# Nanobody variants against a Thermaceae DUF11 domain-containing protein

Target, a DUF11 domain-containing protein from Thermaceae: MMKHFGWRFATGLLCLIGLALAQASSDIRLDLKAFRVVSVQEQNRTVERLEPALDAKPGQVIQYQLTALNTLTSPLRRVALVIPIPPTTAYQAQSALPLRLGDTLVVPEFSFDGGKSYGHPPLKRKLKVVENGKEVEKEVEVKPEEYTHARWIIPQMEPQQTLTLTLRVIVR

Starting nanobody (VHH): QLQLVESGGGLVQAGGSMRLSCAASRNIFGYDIGWHRQAPGKQRELVAKIGIFLTIQADSVKGRFTISRDNTKNTVYLQMNSLKVEDTAVYYCAASPRSSRQDYWGQGTQVTVSS

Folding the sequences together gives this model.
Amino acid sequence: MMKHFGWRFATGLLCLIGLALAQASSDIRLDLKAFRVVSVQEQNRTVERLEPALDAKPGQVIQYQLTALNTLTSPLRRVALVIPIPPTTAYQAQSALPLRLGDTLVVPEFSFDGGKSYGHPPLKRKLKVVENGKEVEKEVEVKPEEYTHARWIIPQMEPQQTLTLTLRVIVR
Amino acid sequence: QLQLVESGGGLVQAGGSMRLSCAASRNIFGYDIGWHRQAPGKQRELVAKIGIFLTIQADSVKGRFTISRDNTKNTVYLQMNSLKVEDTAVYYCAASPRSSRQDYWGQGTQVTVSS
Repeated sequence: MMKHFGWRFATGLLCLIGLALAQASSDIRLDLKAFRVVSVQEQNRTVERLEPALDAKPGQVIQYQLTALNTLTSPLRRVALVIPIPPTTAYQAQSALPLRLGDTLVVPEFSFDGGKSYGHPPLKRKLKVVENGKEVEKEVEVKPEEYTHARWIIPQMEPQQTLTLTLRVIVR
Repeated sequence: QLQLVESGGGLVQAGGSMRLSCAASRNIFGYDIGWHRQAPGKQRELVAKIGIFLTIQADSVKGRFTISRDNTKNTVYLQMNSLKVEDTAVYYCAASPRSSRQDYWGQGTQVTVSS
């Protein structure tokens, strides 16, 4: 019986370490960008272009874009995504875009009290005034220039889904 | 370096309430701060997160847990109500700087819910 039995290698070398994996992960990745909105003449019409905004001057229109990515393998529910409106700017009315998610339309809400409460425009505040010697409450419209935050409530954000939220402001 | 210290864990009866605290060693304004939990034999899962641009609550704790922050104390809280035995886990506080994916983690605090 002869036969040399050759090789064995080997070499296989995979060091399997039975580890309990510690998860260190960001579950939503956020990126906020700001663009200057510039009107240009192109082929006898005016069109808008977006330029990177490194600084801004009074009267310029800035478009903010918040990109959110769900990095998890599971859905996230009732995600509130917020763009704060810098106090050195004024919200441009109706510039915050609704977000379409399949059959659902997510309409933004706004705050004028620093993000403590939110509603859909037109927003109102209550004032006490004196009429006929009596103090009565009246509702007064809050102007878009007083808005401090915009919020989108996302019912469900799927694994690896990217959402982009936009609004515009005017530099004061 | 940012350091995070959890407190408030312990033993609680099912249906009870408990508040966890996460104290940060410095100002947390620019961070997203969250709570994660890891039950025995399970992977770590996000419970809730709060930041300037975002508030999340995991579906598994729907309506029972509330995350909040007190910037004057550099502290984030997790209020846990209507606790269930399946909420038993080690709860970790974590902070994520938005310019980086590197998270800072606390040591964890044990929450045990008895039936």

The site on the target combines strand residues Ile28, Leu30, Leu32, Leu66, Val79, Ala80, Leu81, Val82 and Pro84 with loop residues Ser25, Asp27, Leu72, Pro75, Leu76, Arg77 and Arg78. Numbering is sequential along each chain, with no antibody scheme applied.

Every structure and effect reported here is computed rather than measured. Each trial makes replacements in the working design, the best nanobody so far, and is compared with it. The starting design has no reliably modelled position on the target.

## CDR2 and the target's strands

Trial 1. When Leu54Asn/Arg101Pro is introduced, the predicted complex is weaker. CDR2 trades a hydrophobic side chain for a polar one, and CDR3 trades a charge for a rigid ring. Neither design can be placed reliably, so contacts cannot explain the result, and the pair is dropped.

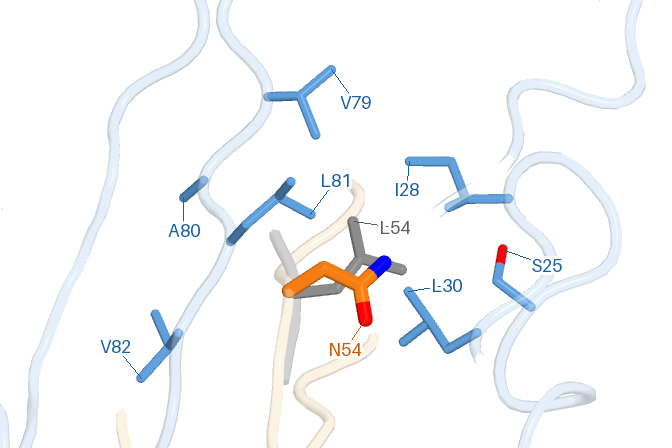
Leu54Asn, with the old side chain gray, the new one orange, and target Ser25, Ile28, Leu30 and Val79 to Val82 blue. Throughout, dashed lines are the polar contacts of just the one model drawn; the discussion ignores those that don't recur across predictions.

Trial 2. Lys49Asn probably makes a worse binder, according to the prediction. It shortens a CDR2 side chain and removes its positive charge, but the pose is too uncertain to identify a lost partner. Lysine stays.

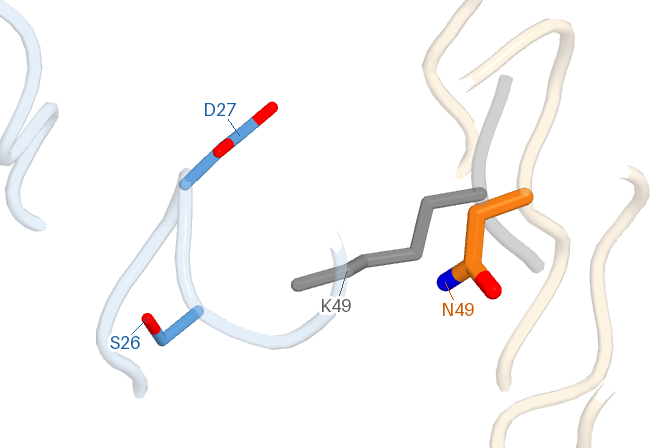
Lys49Asn beside target Ser26 and Asp27.

Trial 3. With the working design as the baseline, Ile56Leu greatly raises predicted affinity. The nanobody now takes a well-defined pose, with Leu56 of CDR2 resting against target Ile28, Leu76 and Val79. The two side chains are equal in size and both hydrophobic, so shape is the likely cause: leucine branches one carbon farther from the backbone and may fit this patch more easily. Ile56Leu is carried forward.

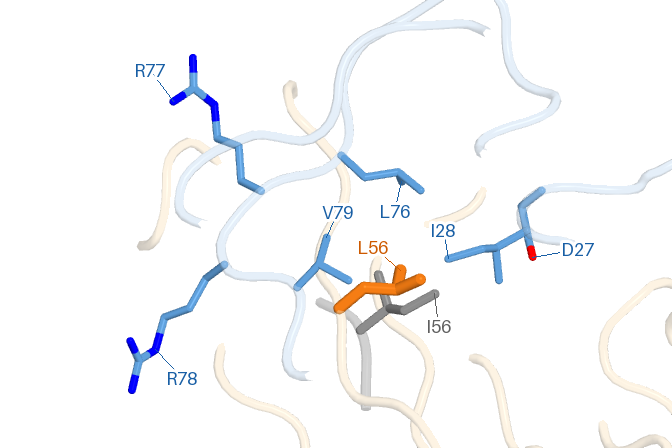
Ile56Leu among target Asp27, Ile28 and Leu76 to Val79.

Trial 4. The Leu56Ile/Ala58Ser variant is predicted to bind far worse. Beforehand, binder Leu56 sits in its hydrophobic patch and Ala58 grazes target Leu76; afterwards, no dependable pose remains. Trial 3 makes the return to isoleucine the likely cause, although serine may contribute. Neither is kept.

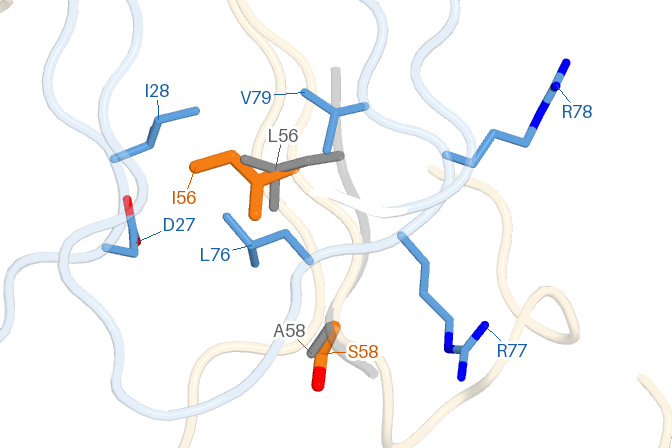
Leu56Ile/Ala58Ser laid onto the earlier design's pose, with target Asp27, Ile28 and Leu76 to Val79.

Trial 5. Once Phe53Met/Arg101Pro is in the sequence, affinity is expected to be higher. In CDR2, Met53 keeps phenylalanine's contacts with target Leu30, Leu32 and Pro84 and its backbone hydrogen bond to target Val82. In a shifted pose, it also reaches target Leu66. In CDR3, Arg101 has no stable partner, while Pro101 just brushes target Phe5.

Flexible methionine may follow this leucine-rich surface better than a flat ring does, but its effect cannot be separated from proline's. Both replacements enter the working design.

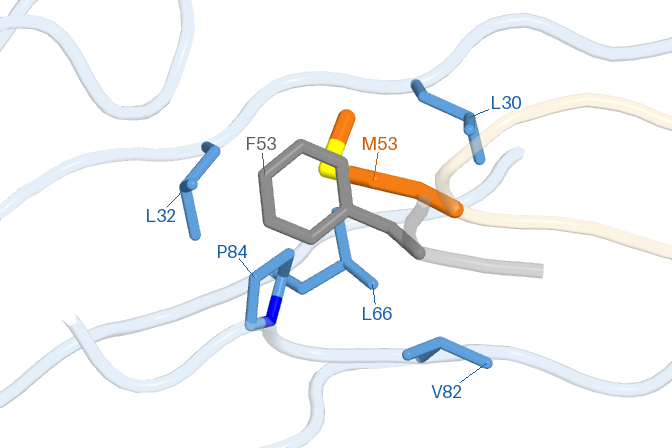
Phe53Met with target Leu30, Leu32, Leu66, Val82 and Pro84.

## CDR3 alongside CDR2

Trial 6. The computed binding outlook for Arg98Ile is likely neutral. Binder Arg98 only skims target Gln23, and isoleucine finds no lasting contact as the pose shifts. The charge seems to contribute little here, and the working design is unchanged.

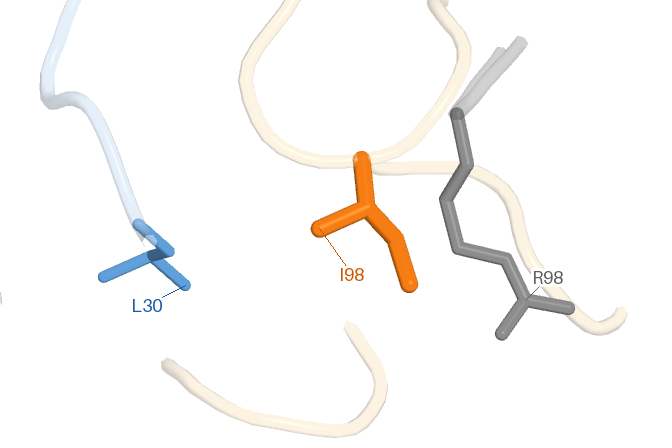
Arg98Ile near target Leu30, with the old binder laid onto the new pose.

Trial 7. When Gln102Phe is introduced, the modelled complex is weaker. Binder Gln102 has no consistent partner, and the new ring only grazes target Ser25. The pose shifts, bringing binder Leu54 against target Ile28 and letting binder Ser100 hydrogen-bond to the backbone of target Ser25. These gains do not explain the decline. Glutamine stays.

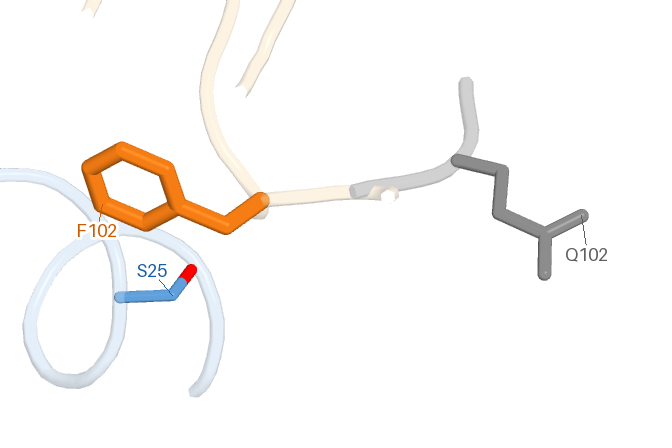
Gln102Phe near target Ser25, with the old binder laid onto the new pose.

Trial 8. Met53Trp/Arg98Asp is computed to be, in all likelihood, a far worse binder. The working design has Met53 against the target's leucine cluster and Arg98 lightly touching target Gln23, whereas the variant cannot be placed with confidence. Tryptophan may be too bulky for the cluster, though the new negative charge in CDR3 could also matter. Both are dropped.

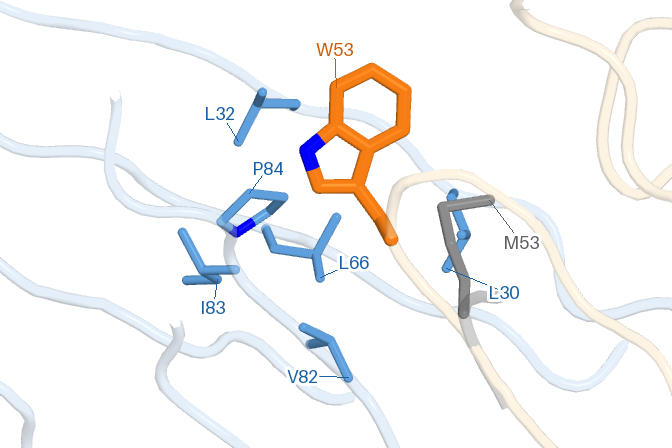
Met53Trp with target Leu30, Leu32, Leu66 and Val82 to Pro84.

Trial 9. Relative to the working design, Ala58Val/Pro97Ala lowers predicted affinity. Binder Ala58 makes glancing contact with target Leu76 and Arg77, and valine does so with target Pro75 and Leu76. Binder position 97 has no steady partner either way, and the shifted pose adds packing between binder Leu54 and target Ile28. The contacts give no clear cause; extra bulk at 58 or a looser CDR3 are both possible. The pair is set aside.

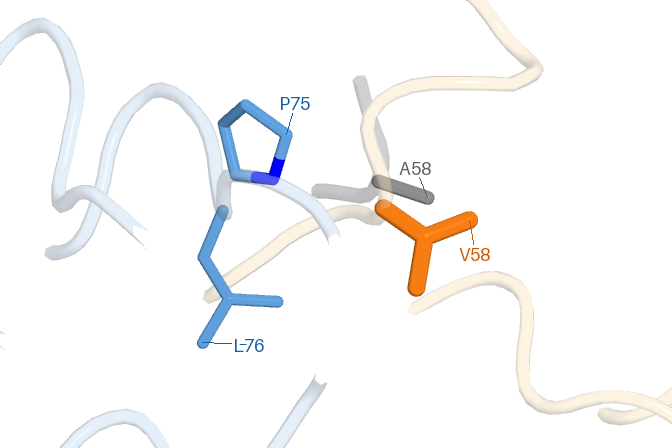
Ala58Val beside target Pro75 and Leu76.

Trial 10. The Ser100Pro variant is predicted to bind about the same. Binder Ser100 has faint contacts with target Arg8 and Gln23, and proline holds neither in the shifted pose. As in trial 6, marginal CDR3 contacts appear dispensable. Serine stays.

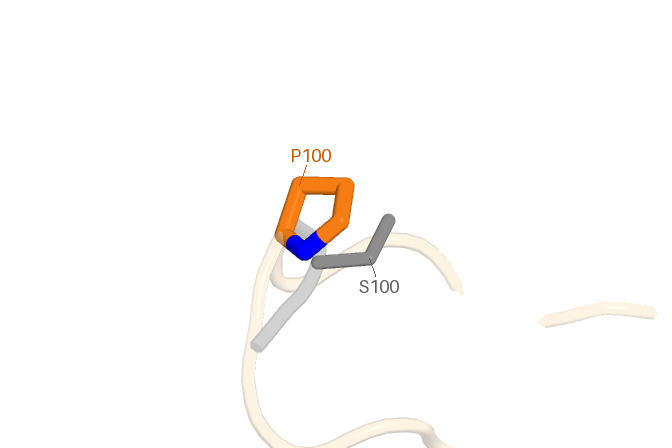
Ser100Pro, with the old binder laid onto the new pose and no target residue close enough to draw.

## CDR2 and the target's loops

Trial 11. Once Gln57Tyr is in the sequence, expected affinity is much higher. Like glutamine, tyrosine forms a backbone hydrogen bond with target Arg77 and lies against target Arg78. The differences appear elsewhere as the pose shifts: binder Asp59 gains packing against target Arg77, and the backbone of binder Phe65 gains a hydrogen bond to target Arg78, while binder Met53 loses target Leu30.

An aromatic ring offers arginine a broad, electron-rich face, which may settle this loop against the nanobody framework. Gln57Tyr is carried forward.

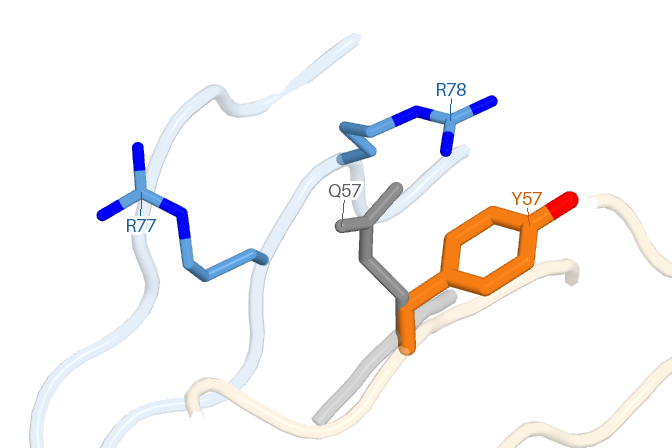
Gln57Tyr with target Arg77 and Arg78.

Trial 12. For Leu56Tyr, the predicted effect on binding is likely negative. Tyrosine keeps leucine's contacts with target Leu76 and Val79 but loses target Ile28. In the altered pose, binder His36 hydrogen-bonds to target Asp27, and binder Met53 gains packing against target Leu30 and Val82. However, binder Tyr57 loses its hold on target Arg77 and Arg78, and binder Asp59 no longer rests on target Pro75. The larger ring may push its neighbours off this loop. Leucine stays.

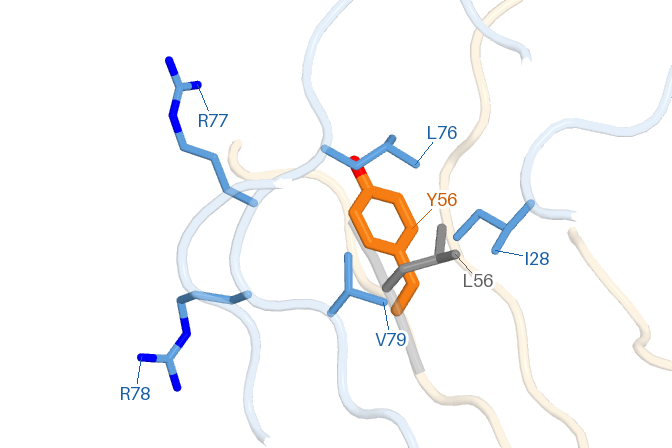
Leu56Tyr among target Ile28 and Leu76 to Val79.

Trial 13. When Lys49Tyr is introduced, the predicted complex is far weaker. Binder Lys49 lies against target Asp27 and forms a salt bridge with it, while tyrosine finds no stable partner. As the pose moves, binder Leu46 also loses target Asp27, and binder Leu56 loses target Ile28 and Leu76. New contacts from binder Met53, Leu54 and Asp70 to target Leu30, Ile28 and Lys116, respectively, do not compensate. The charge pair probably helps hold CDR2 in place, and lysine is retained.

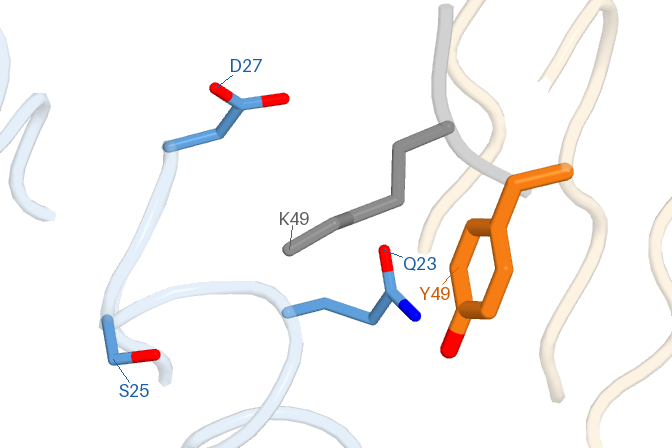
Lys49Tyr with target Gln23, Ser25 and Asp27.

## CDR1 alongside CDR2

Trial 14. Asn27Phe/Tyr57Glu is modelled as a probable loss in binding. Binder position 27, in CDR1, has no lasting contact before or after. Binder Glu57 keeps tyrosine's contacts with target Arg77 and Arg78 and adds a salt bridge to the latter, yet binder Phe65 loses its backbone hydrogen bond to that arginine. A ring may suit this spot better than an opposite charge, though the paired replacements leave that uncertain. Neither is kept.

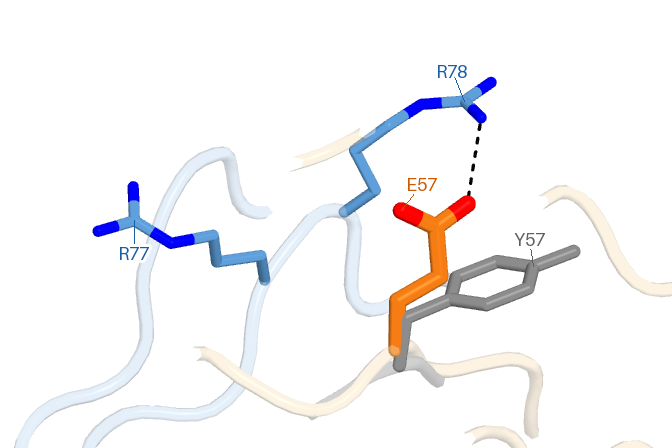
Tyr57Glu with target Arg77 and Arg78.

Trial 15. Against the working design, Asn27Tyr keeps predicted affinity at baseline. Neither side chain engages the target steadily. Tolerance of an aromatic residue here suggests that the loss in trial 14 comes mainly from Tyr57Glu. Asparagine stays.

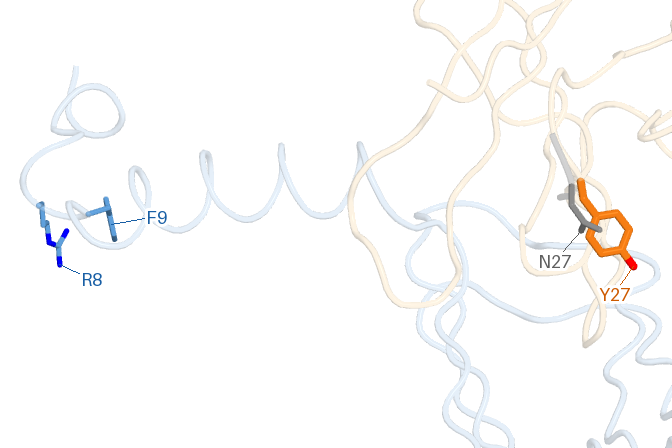
Asn27Tyr near target Arg8 and Phe9.

Trial 16. The Thr55Ser variant is predicted to bind worse. Both versions of this CDR2 residue form a backbone hydrogen bond with target Ala80, so the contacts do not account for the loss. Threonine's branched side chain generally favors an extended backbone, which may support pairing with the target strand. Threonine stays.

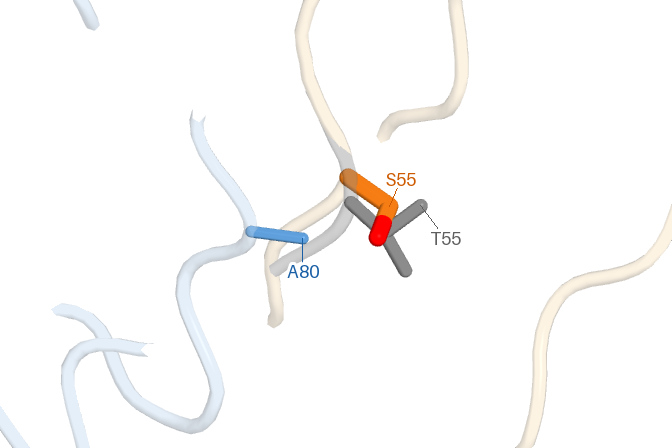
Thr55Ser beside target Ala80.

Trial 17. Once Phe29Ser is in the sequence, affinity is expected to be essentially unchanged. This CDR1 position has no persistent target contact with either residue, which probably explains why losing a large ring matters so little. The replacement is not adopted.

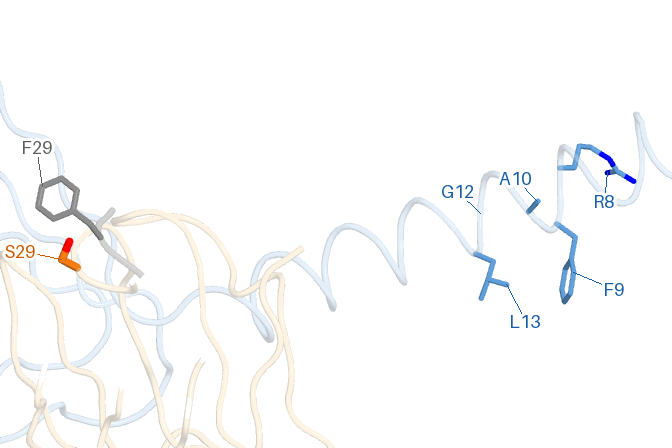
Phe29Ser near target Arg8, Phe9, Ala10, Gly12 and Leu13.

Trial 18. For Lys49Asn, now made in the current working design, the computed binding outlook is likely to be strongly negative. Short, neutral asparagine cannot reproduce lysine's salt bridge to target Asp27, and the variant has no trustworthy pose. Together with trials 2 and 13, this points to a need for positive charge with enough reach. Lysine stays.

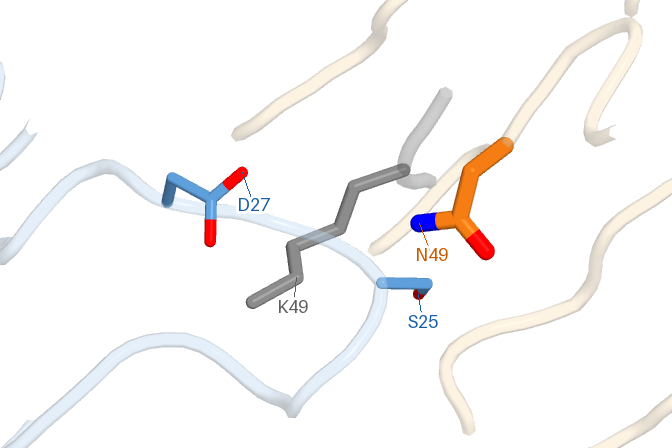
Lys49Asn beside target Ser25 and Asp27.

## The whole interface

The best design overall is the one from trial 11. It carries Phe53Met/Ile56Leu/Gln57Tyr/Arg101Pro, has a confidently modelled interface and is predicted to bind far better than the start.

Final nanobody: QLQLVESGGGLVQAGGSMRLSCAASRNIFGYDIGWHRQAPGKQRELVAKIGIMLTLYADSVKGRFTISRDNTKNTVYLQMNSLKVEDTAVYYCAASPRSSPQDYWGQGTQVTVSS

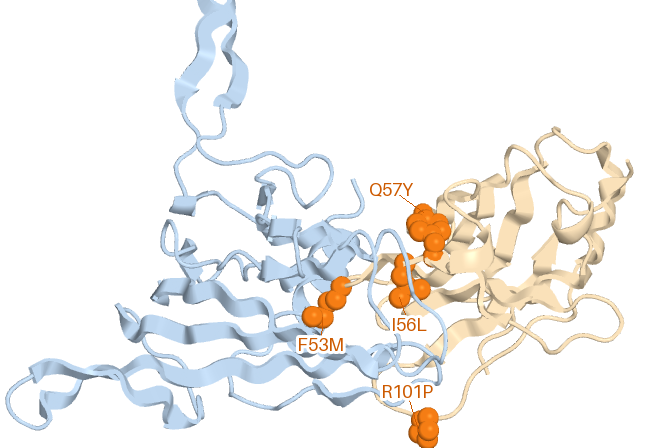
The final complex, with the target pale blue, the binder pale orange and side chains that differ from the start as orange spheres.

The predictions favor a binder that runs CDR2 and the adjoining framework along the target's backbone. Binder Met53, Thr55, Tyr57 and Asp59 form backbone hydrogen bonds with target Val82, Ala80, Arg77 and Pro75, respectively, and threonine is preferred to serine at 55. Hydrophobic side chains of moderate size cover the adjacent surface: binder Met53 on target Leu32, Leu66 and Pro84, binder Leu54 on target Leu30, and binder Leu56 on target Ile28, Leu76 and Val79.

At the target's charged loops, the predictions favor a lysine at binder position 49 to pair with target Asp27, with binder Leu46 alongside, and a tyrosine at 57 against target Arg78. The framework adds a salt bridge from Asp59 to target Arg77 and a backbone hydrogen bond from Phe65 to target Arg78.

Binder positions 27, 29, 98 and 100 tolerate the single replacements tried, without predicted gain. The predictions argue against losing the charge at 49, placing isoleucine or tyrosine at 56, or placing phenylalanine at 102. With less certainty, because each comes paired with another replacement, they also disfavor tryptophan at 53, asparagine at 54 and glutamate at 57.